Antibody Fv design against a clostridial HPt domain-containing protein

The starting design was an antibody Fv modelled against a mostly helical face of an HPt domain-containing protein from Clostridia. All structures and binding outcomes here were predicted by computation, and none was measured in an assay.

Target sequence: MFAQDEGFASLGKCLADGDLRNAFDVAHTLKGVAGNLGLTPMFNTISDIVEPLRAGTDKDTAENYKKLLDELEFFKKCI

Starting design: VH: EVQLQQSGAELVKPGASVKLSCKASGYTFTRFYMYWVKQRPGQGPEWIGEIDTTDGATKFNEKFKSKATLTVDKSSSTAYIQLSSLTSEDSAVYYCSSERFYDDSGQYVTYWGQGTTLTVSS VL: DVVMTQTPKFLLVSAGDRVTITCKASQSVSKAVAWYQQKPGQSPKLLIYYASNRHTGVPDRFTGSGYGTDFTFTISAVQAEDLAVYFCQQRYSAPYTFGGGTKLEIK

Modelled complex:
């Protein structure tokens, strides 16, 4: 399920490990789900994680991952 | 085997619209970005824009934002570009390109269509 | 928009020669530069991505380097089959702009 920790935890681990390849794959999957569910704030934040990874960098991804987790916690309280 | 098969050449009049297609086969369509490139004879390519085949999100070169509309049909694995208000400046070869920055084996994957020639005759 | 200034525009060389093509970006694009080969009548073919990584199946005579604004593409020993136009592209920020191209001819 999208709100479960599995994908979000995996993204965090990949970013922390500098595993940009797997970070992209996980982030892109989460982006697809957020986009199809219309979760616009999270979709935008995930997109800000995906784009540096597409370019081969991790620029700002740690900051945006923290923002993403905050947005996830907010949505969990609303469902 | 992977193919991006683009629709056939088009000859159209100024002011018309045209919709060009790019049909994918041999790979998982929805895990890719599909982007479009315009190339006039003797010139370098121009990136028009892209659509994420997973969620339908688009980005455009501002030069083409009012000219081009990008769509996908997941059920037929086909991407489309619609070009409106055609002028002779739109005469070019149009390429689709599908890409995924990492596949399951960790390699950068890219595919290109064969191109569609659009001629706008005055 | 990031402008990619590619030089030279033309090269006429002999088989076996070393070819060097450069692209300068108008602002930093990190390592996000791709190099393409386009043979007459064909679509572009990706040779190099992320400035220096050879795409699958690309011969090792093709190399790329650079970071930030200055990028170099090299063919270490040109072969007759390398007759083509070569393009750089920045892939750091949309629009993902191309260089103007370098036409390579072999005498």
């Amino acid at each position: 399920m999208f709100a479960q920790d599995e994908g979000f935890a995996s993204l965090g681990k990949c970013l922390a490990d500098g595993d940009l390849r797997n970070a992209f794959d996980v982030a892109h999957t989460l982006k697809g789900v957020a986009g199809n569910l219309g979760l616009t704030p999270m979709f935008n934040t995930i997109s800000d994680i995906v784009e540096p990874l597409r370019a081969g960098t991790d620029k700002d991804t740690a900051e945006n991952y923290k923002k993403l987790l905050d947005e996830l916690e907010f949505f969990k309280k609303c469902i | 085997e992977v193919q991006l098969q683009q629709s056939g050449a088009e000859l159209v009049k100024p002011g018309a619209s045209v919709k060009l297609s790019c049909k994918a086969s041999g790979y998982t369509f929805t895990r890719f970005y599909m982007y479009w490139v315009k190339q006039r004879p003797g010139q370098g390519p121009e990136w028009i824009g892209e659509i994420d085949t997973t969620d339908g999100a688009t980005k455009f070169n501002e030069k083409f934002k009012s000219k081009a509309t990008l769509t996908v049909d997941k059920s037929s694995s086909t991407a489309y570009i619609q070009l409106s208000s055609l002028t002779s400046e739109d005469s070019a070869v149009y390429y689709c390109s599908s890409e995924r920055f990492y596949d399951d084996s960790g390699q950068y994957v890219t595919y290109w269509g064969q191109g569609t020639t659009l001629t706008v005759s005055s | 928009d990031v402008v990619m200034t590619q030089t030279p525009k033309f090269l006429l060389v002999s088989a076996g020669d070393r070819v060097t093509i450069t692209c300068k970006a108008s602002q930093s694009v990190s390592k996000a530069v791709a190099w393409y080969q386009q043979k007459p009548g064909q679509s572009p073919k990706l040779l190099i991505y992320y400035a220096s990584n050879r795409h699958t199946g690309v011969p090792d005579r093709f190399t790329g380097s650079g970071y930030g604004t200055d990028f170099t593409f090299t063919i270490s020993a040109v072969q007759a089959e390398d007759l083509a136009v070569y393009f750089c592209q920045q892939r750091y920020s949309a629009p993902y702009t191309f260089g103007g191209g370098t036409k390579l001819e072999i005498k």

Numbering runs sequentially along each chain, not by an antibody scheme. Binder residues are marked VH or VL, and unmarked residues belong to the target. The parent is the best design up to that point.

At the start, VH Asp52 and VH Asp55 formed salt bridges with Lys31, VH Glu50 with Arg54, VH Lys59 with Glu51, and VH Arg31 and VH Arg100 with Asp25. VH Tyr33 lay against Phe24, His28 and Arg54, while CDR-H3 reached Arg21 and Phe24. VL covered the end of a helix, from Arg54 to Gly56.

The first variant changed VL Ala32 to Ser and VL Arg91 to Phe, and its predicted hold on the target was looser. The serine replaced packing on Ala55 with a hydrogen bond to its backbone. The phenylalanine removed a positive charge near Arg54 but only grazed the target. Meanwhile, VL Lys31 lost Gly56 and VL Tyr96 lost its hydrogen bond to Glu51, which may have outweighed any gain.

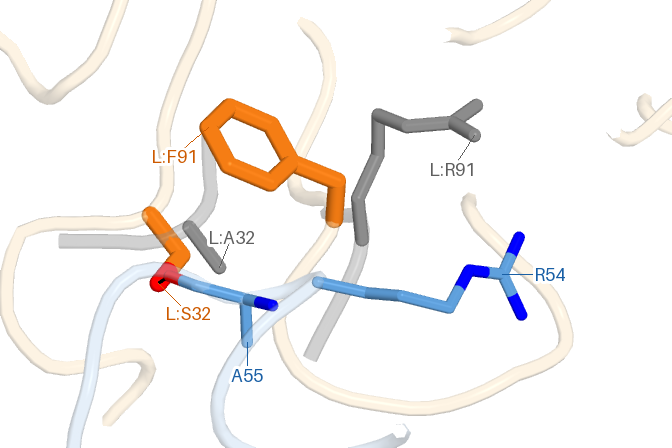
VL Arg91 to Phe and VL Ala32 to Ser near Arg54 and Ala55, with old side chains gray, new ones orange and target residues blue. Here and below, any dashes link polar atoms that lie close in one sampled model; a bond that most other predictions lack is treated as absent in the text.

VH Tyr33 to Trp, VH Thr54 to Gln and VH Tyr102 to Asp were together computed to be strongly negative for binding. The model could not place this variant reliably. Tryptophan may have crowded the space among Phe24, His28 and Arg54, and aspartate removed the ring resting on Arg21. The threonine had only brushed the target.

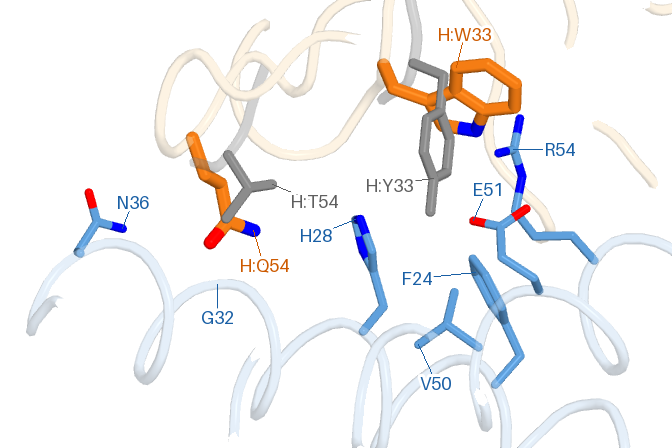
VH Tyr33 to Trp and VH Thr54 to Gln, laid onto the parent's pose near Phe24, His28, Gly32 and Arg54.

With VH Arg31 to Thr and VH Lys59 to Glu, predicted binding was greatly diminished. No dependable pose emerged. The mutations removed the side chains that paired with Asp25 and Glu51, and the new glutamate would probably have repelled Glu51.

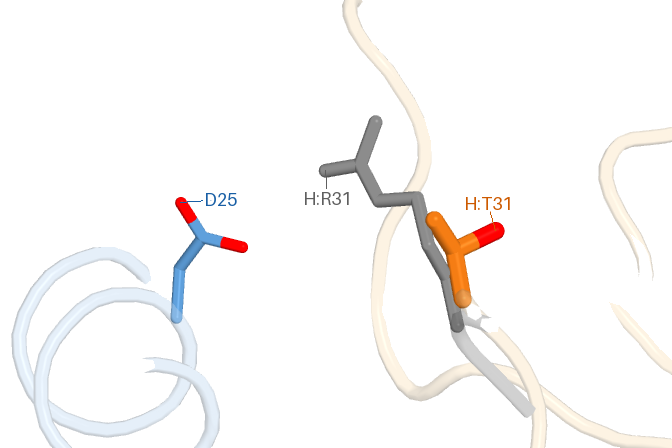
VH Arg31 to Thr, laid onto the parent's pose beside Asp25.

Once VH Gly56 to Asp and VH Ala57 to Ser were made, the modelled interaction was strengthened, and this variant became the parent. The serine hydrogen-bonded to Lys31, which the alanine had hardly reached, adding a polar partner for the lysine's charged tip. Neither residue at VH 56 contacted the target steadily. VH Glu50 no longer sat near the like-charged Glu51, although VL Tyr96 lost its bond to that residue.

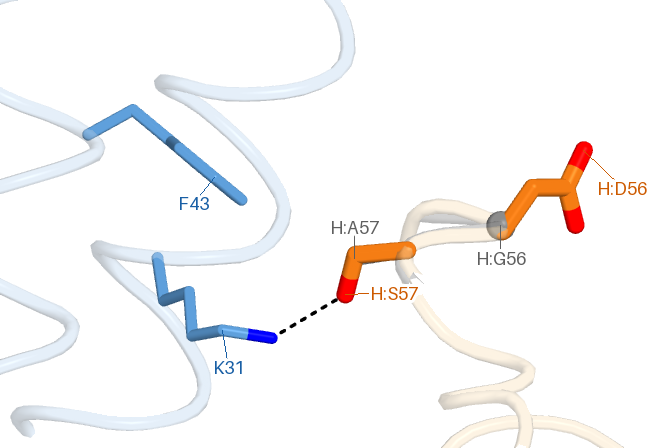
VH Ala57 to Ser and VH Gly56 to Asp, with Lys31 and Phe43.

Combining VH Tyr33 to Phe, VH Phe101 to Ala and VL Tyr50 to His was a large predicted loss for binding. The pose became uncertain. The mutations removed a hydroxyl bonded to His28 and a ring lying on Phe24, and shortened the side chain covering Arg54 to Gly56. Any of these could have mattered.

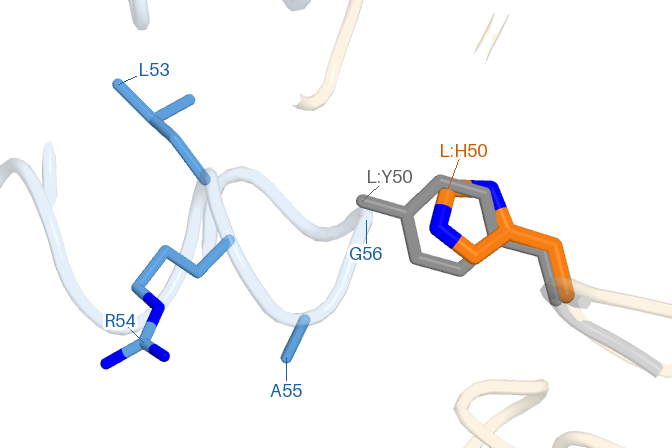
VL Tyr50 to His, laid onto the parent's pose near Leu53, Arg54, Ala55 and Gly56.

The next variant changed VH Thr54 to Ile, VH Phe101 to Leu and VL Arg91 to Thr, and its predicted hold was tighter. The isoleucine kept the contact with Gly32 and the backbone hydrogen bond to Asn36, and added packing on His28. The leucine reached Arg54 as well as Phe24, while the threonine removed a like charge near Arg54. Better nonpolar fit and less repulsion plausibly outweighed the loss of both salt bridges to Asp25. All three mutations were carried forward.

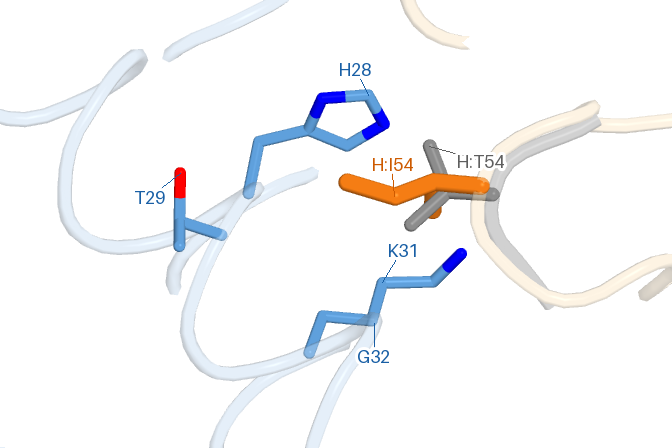
VH Thr54 to Ile beside His28, Thr29, Lys31 and Gly32.

Against this parent, VH Glu50 to Gln with VH Asp52 to Ser was computed to be sharply negative for binding. The model found no convincing placement. The glutamate had paired with Arg54 and the aspartate with Lys31 and His28, so neutralizing both probably deprived this basic patch of important partners.

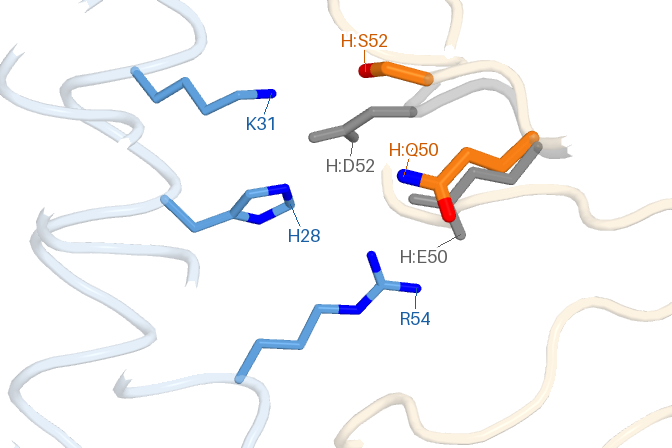
VH Asp52 to Ser and VH Glu50 to Gln, laid onto the parent's pose near His28, Lys31 and Arg54.

With VH Tyr108 to Pro, VH Thr110 to Asp and VL Tyr50 to Phe, predicted binding was enhanced, giving a new parent. The phenylalanine stayed on Ala55 and Gly56 but gave up the tyrosine's packing and backbone hydrogen bond at Arg54, and VH Tyr33 left Phe24. Neither VH position touched the target steadily, before or after. These contacts did not explain the gain, which might have come from a change in the shape of CDR-H3.

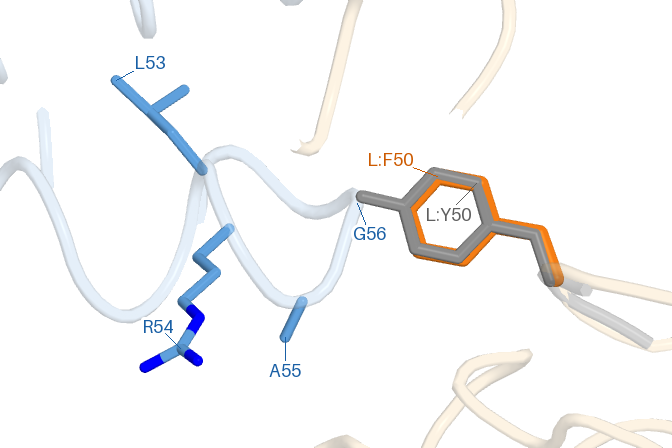
VL Tyr50 to Phe beside Leu53, Arg54, Ala55 and Gly56.

Once VL Phe50 to Tyr and VL Tyr96 to Val were made, the modelled interaction was severely undermined. Neither new residue held a steady contact, and VH Tyr33 replaced VH Tyr102 on Phe24. Earlier parents had accommodated tyrosine at VL 50, so the likelier cause was losing VL Tyr96, which by now both lay against Arg54 and hydrogen-bonded to it.

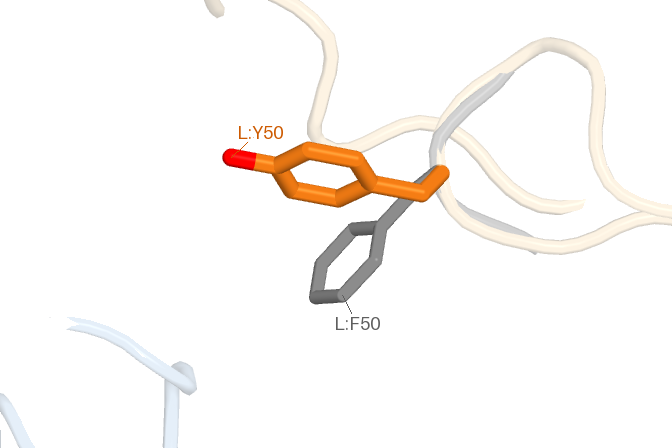
VL Phe50 to Tyr, with the parent laid onto the new pose and no target residue close enough to draw.

Combining VH Asp55 to Leu, VH Ser105 to Lys and VL Tyr92 to Gln was a heavy predicted loss for binding. No reliable pose remained. Leucine might have lain against Phe43 as the aspartate had, but could not pair with Lys31. The lysine put a positive charge near Arg21, and the glutamine removed a ring from Ala55.

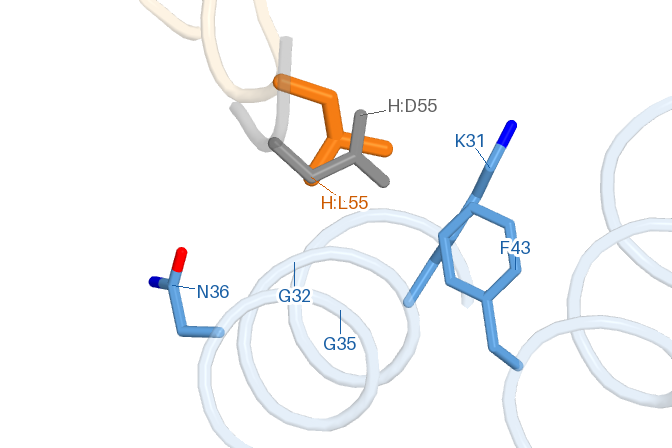
VH Asp55 to Leu, with Lys31, Gly32, Gly35, Asn36 and Phe43.

Another variant changed VH Asp55 to Trp, VH Tyr102 to Leu and VL Ala32 to Arg, and its predicted hold was far looser. Its placement was also uncertain. It gave up an acid at Lys31 and the ring spanning Arg21 and Phe24, and the arginine may have been too large for the alanine's place against Ala55.

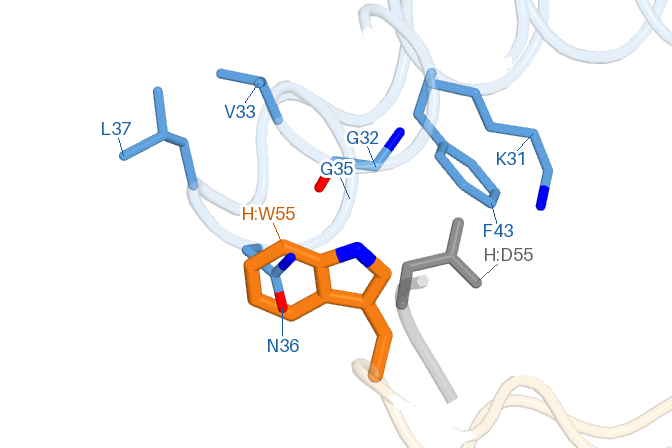
VH Asp55 to Trp, laid onto the parent's pose near Lys31, Gly35, Asn36 and Phe43.

VH Tyr102 to Val with VL Phe50 to Ile was computed to be strongly negative for binding. The valine kept Arg21 but missed Phe24, and the isoleucine lost steady contact with Ala55 and Gly56, suggesting that these branched side chains lacked the rings' reach. The bond to Asn36 and the packing of VL Tyr96 on Arg54 also went. New contacts from VH Tyr33 to Phe24, VH Tyr35 to Arg54 and VH Arg100 to Asp25 did not compensate.

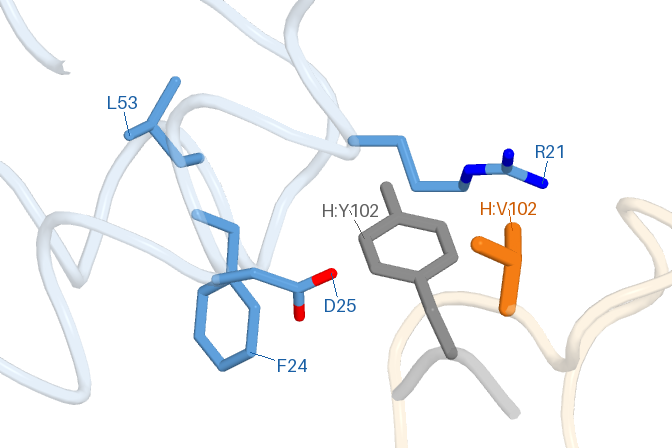
VH Tyr102 to Val beside Arg21, Phe24, Asp25 and Leu53.

With VH Asp55 to Thr, VH Tyr102 to Trp and VH Gly106 to Ser, predicted binding was much diminished. The tryptophan kept both Arg21 and Phe24, and the serine added a hydrogen bond to Arg21. The threonine touched Lys31 and Phe43 but could form no salt bridge. VH Ser57 lost its bond to Lys31, VH Ile54 its bond to Asn36, and VL Tyr96 its packing on Arg54. Every variant lacking VH Asp55 had fared badly, suggesting that its charge mattered, though it was never mutated alone.

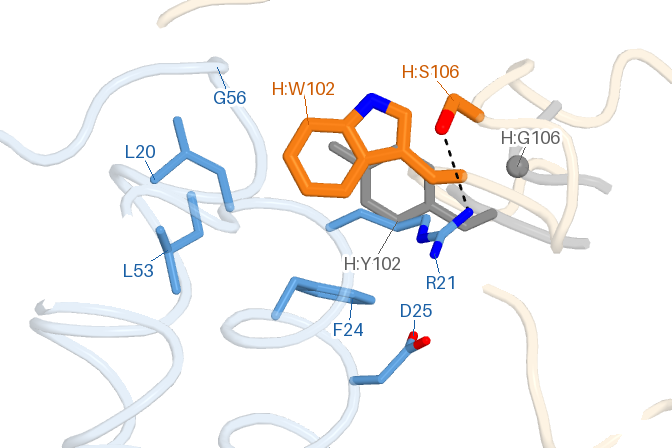
VH Tyr102 to Trp and VH Gly106 to Ser near Arg21, Phe24 and Asp25.

Once VH Ile54 to Val, VH Ser57 to Trp and VL Tyr96 to Leu were made, the modelled interaction was weakened. The valine kept the isoleucine's contacts. The tryptophan traded the hydrogen bond to Lys31 for packing on Phe43, and the leucine only skimmed Arg54. Added nonpolar surface apparently did not make up for the polar bonds to these basic residues.

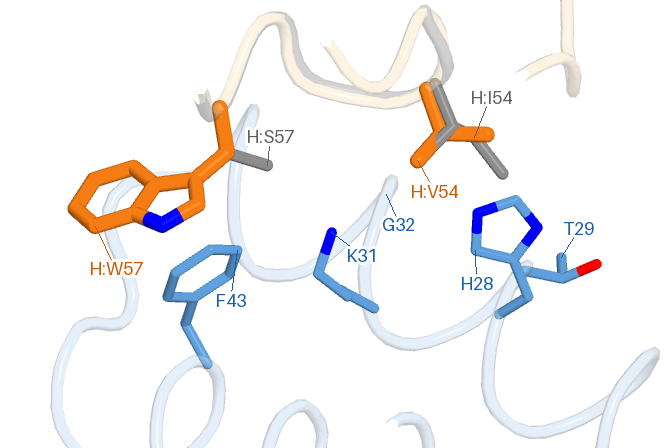
VH Ile54 to Val and VH Ser57 to Trp near His28, Lys31, Gly32 and Phe43.

Returning VH Ile54 to Thr and VH Leu101 to Phe was a large predicted loss for binding. The threonine lost His28 and the phenylalanine lost Arg54, although VH Tyr33 regained Phe24. With VL Thr91 still present, this showed that the two aliphatic residues mattered as a pair, without separating their shares.

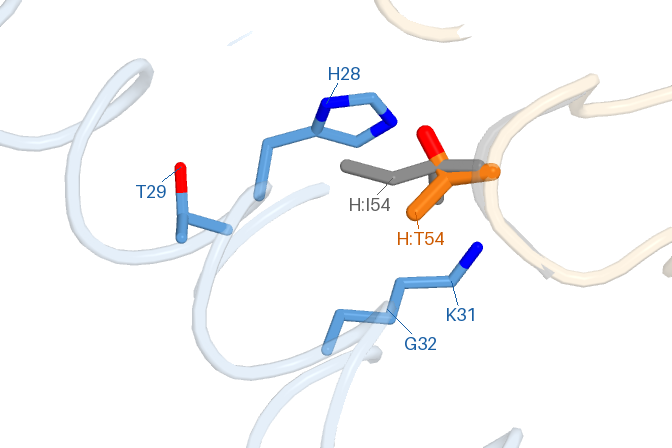
VH Ile54 to Thr beside His28, Thr29, Lys31 and Gly32.

A further variant changed VH Asp52 to Tyr and VL Tyr96 to Trp, and its predicted hold was much looser. The model settled on no trustworthy pose. A bulky neutral ring replaced the acid that engaged His28 and Lys31, and tryptophan probably could not reproduce the tyrosine's bond to Arg54.

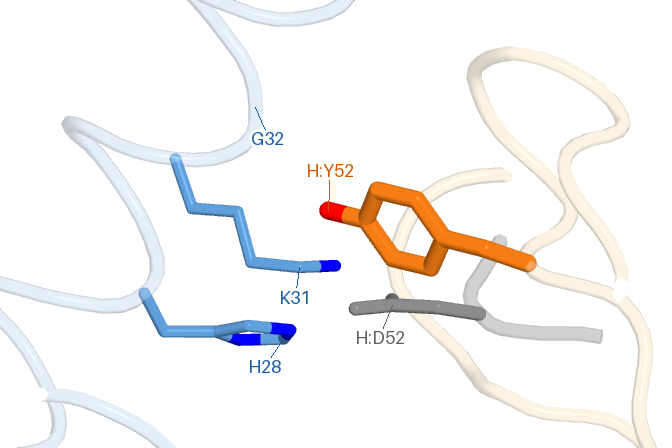
VH Asp52 to Tyr, laid onto the parent's pose near His28, Lys31 and Gly32.

The best design overall carried VH Ile54, VH Asp56, VH Ser57, VH Leu101, VH Pro108, VH Asp110, VL Phe50 and VL Thr91. It was predicted to bind far better than the start, with a confidently modelled interface.

Final design: VH: EVQLQQSGAELVKPGASVKLSCKASGYTFTRFYMYWVKQRPGQGPEWIGEIDTIDDSTKFNEKFKSKATLTVDKSSSTAYIQLSSLTSEDSAVYYCSSERLYDDSGQPVDYWGQGTTLTVSS VL: DVVMTQTPKFLLVSAGDRVTITCKASQSVSKAVAWYQQKPGQSPKLLIYFASNRHTGVPDRFTGSGYGTDFTFTISAVQAEDLAVYFCQQTYSAPYTFGGGTKLEIK

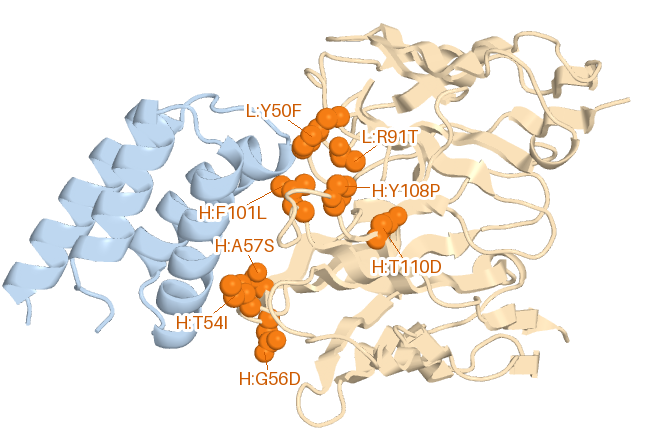
The final complex, with the target pale blue, the binder pale orange and side chains that differ from the start as orange spheres.

The predictions favored surrounding the target's basic residues with acids and hydrogen-bonding partners. Lys31 was met by VH Asp52, VH Asp55 and VH Ser57, and Arg54 by VH Glu50, VH Glu99 and VL Tyr96. VH Tyr33 and VH Asp52 bonded to His28, and VH Lys59 paired with Glu51. Salt bridges to Asp25 appeared dispensable.

They also favored aliphatic side chains at VH 54, against His28 and Gly32, and at VH 101, against Phe24 and Arg54. Rings suited VH 102, across Arg21 and Phe24, and VL 50 and VL 92, on Ala55, with a small residue at VL 32 and a neutral one at VL 91. They argued against removing the CDR-H2 acids, replacing VL Tyr96, or shrinking the rings at VH 102 and VL 50. Because mutations always came in groups, these preferences remained inferences for any single position.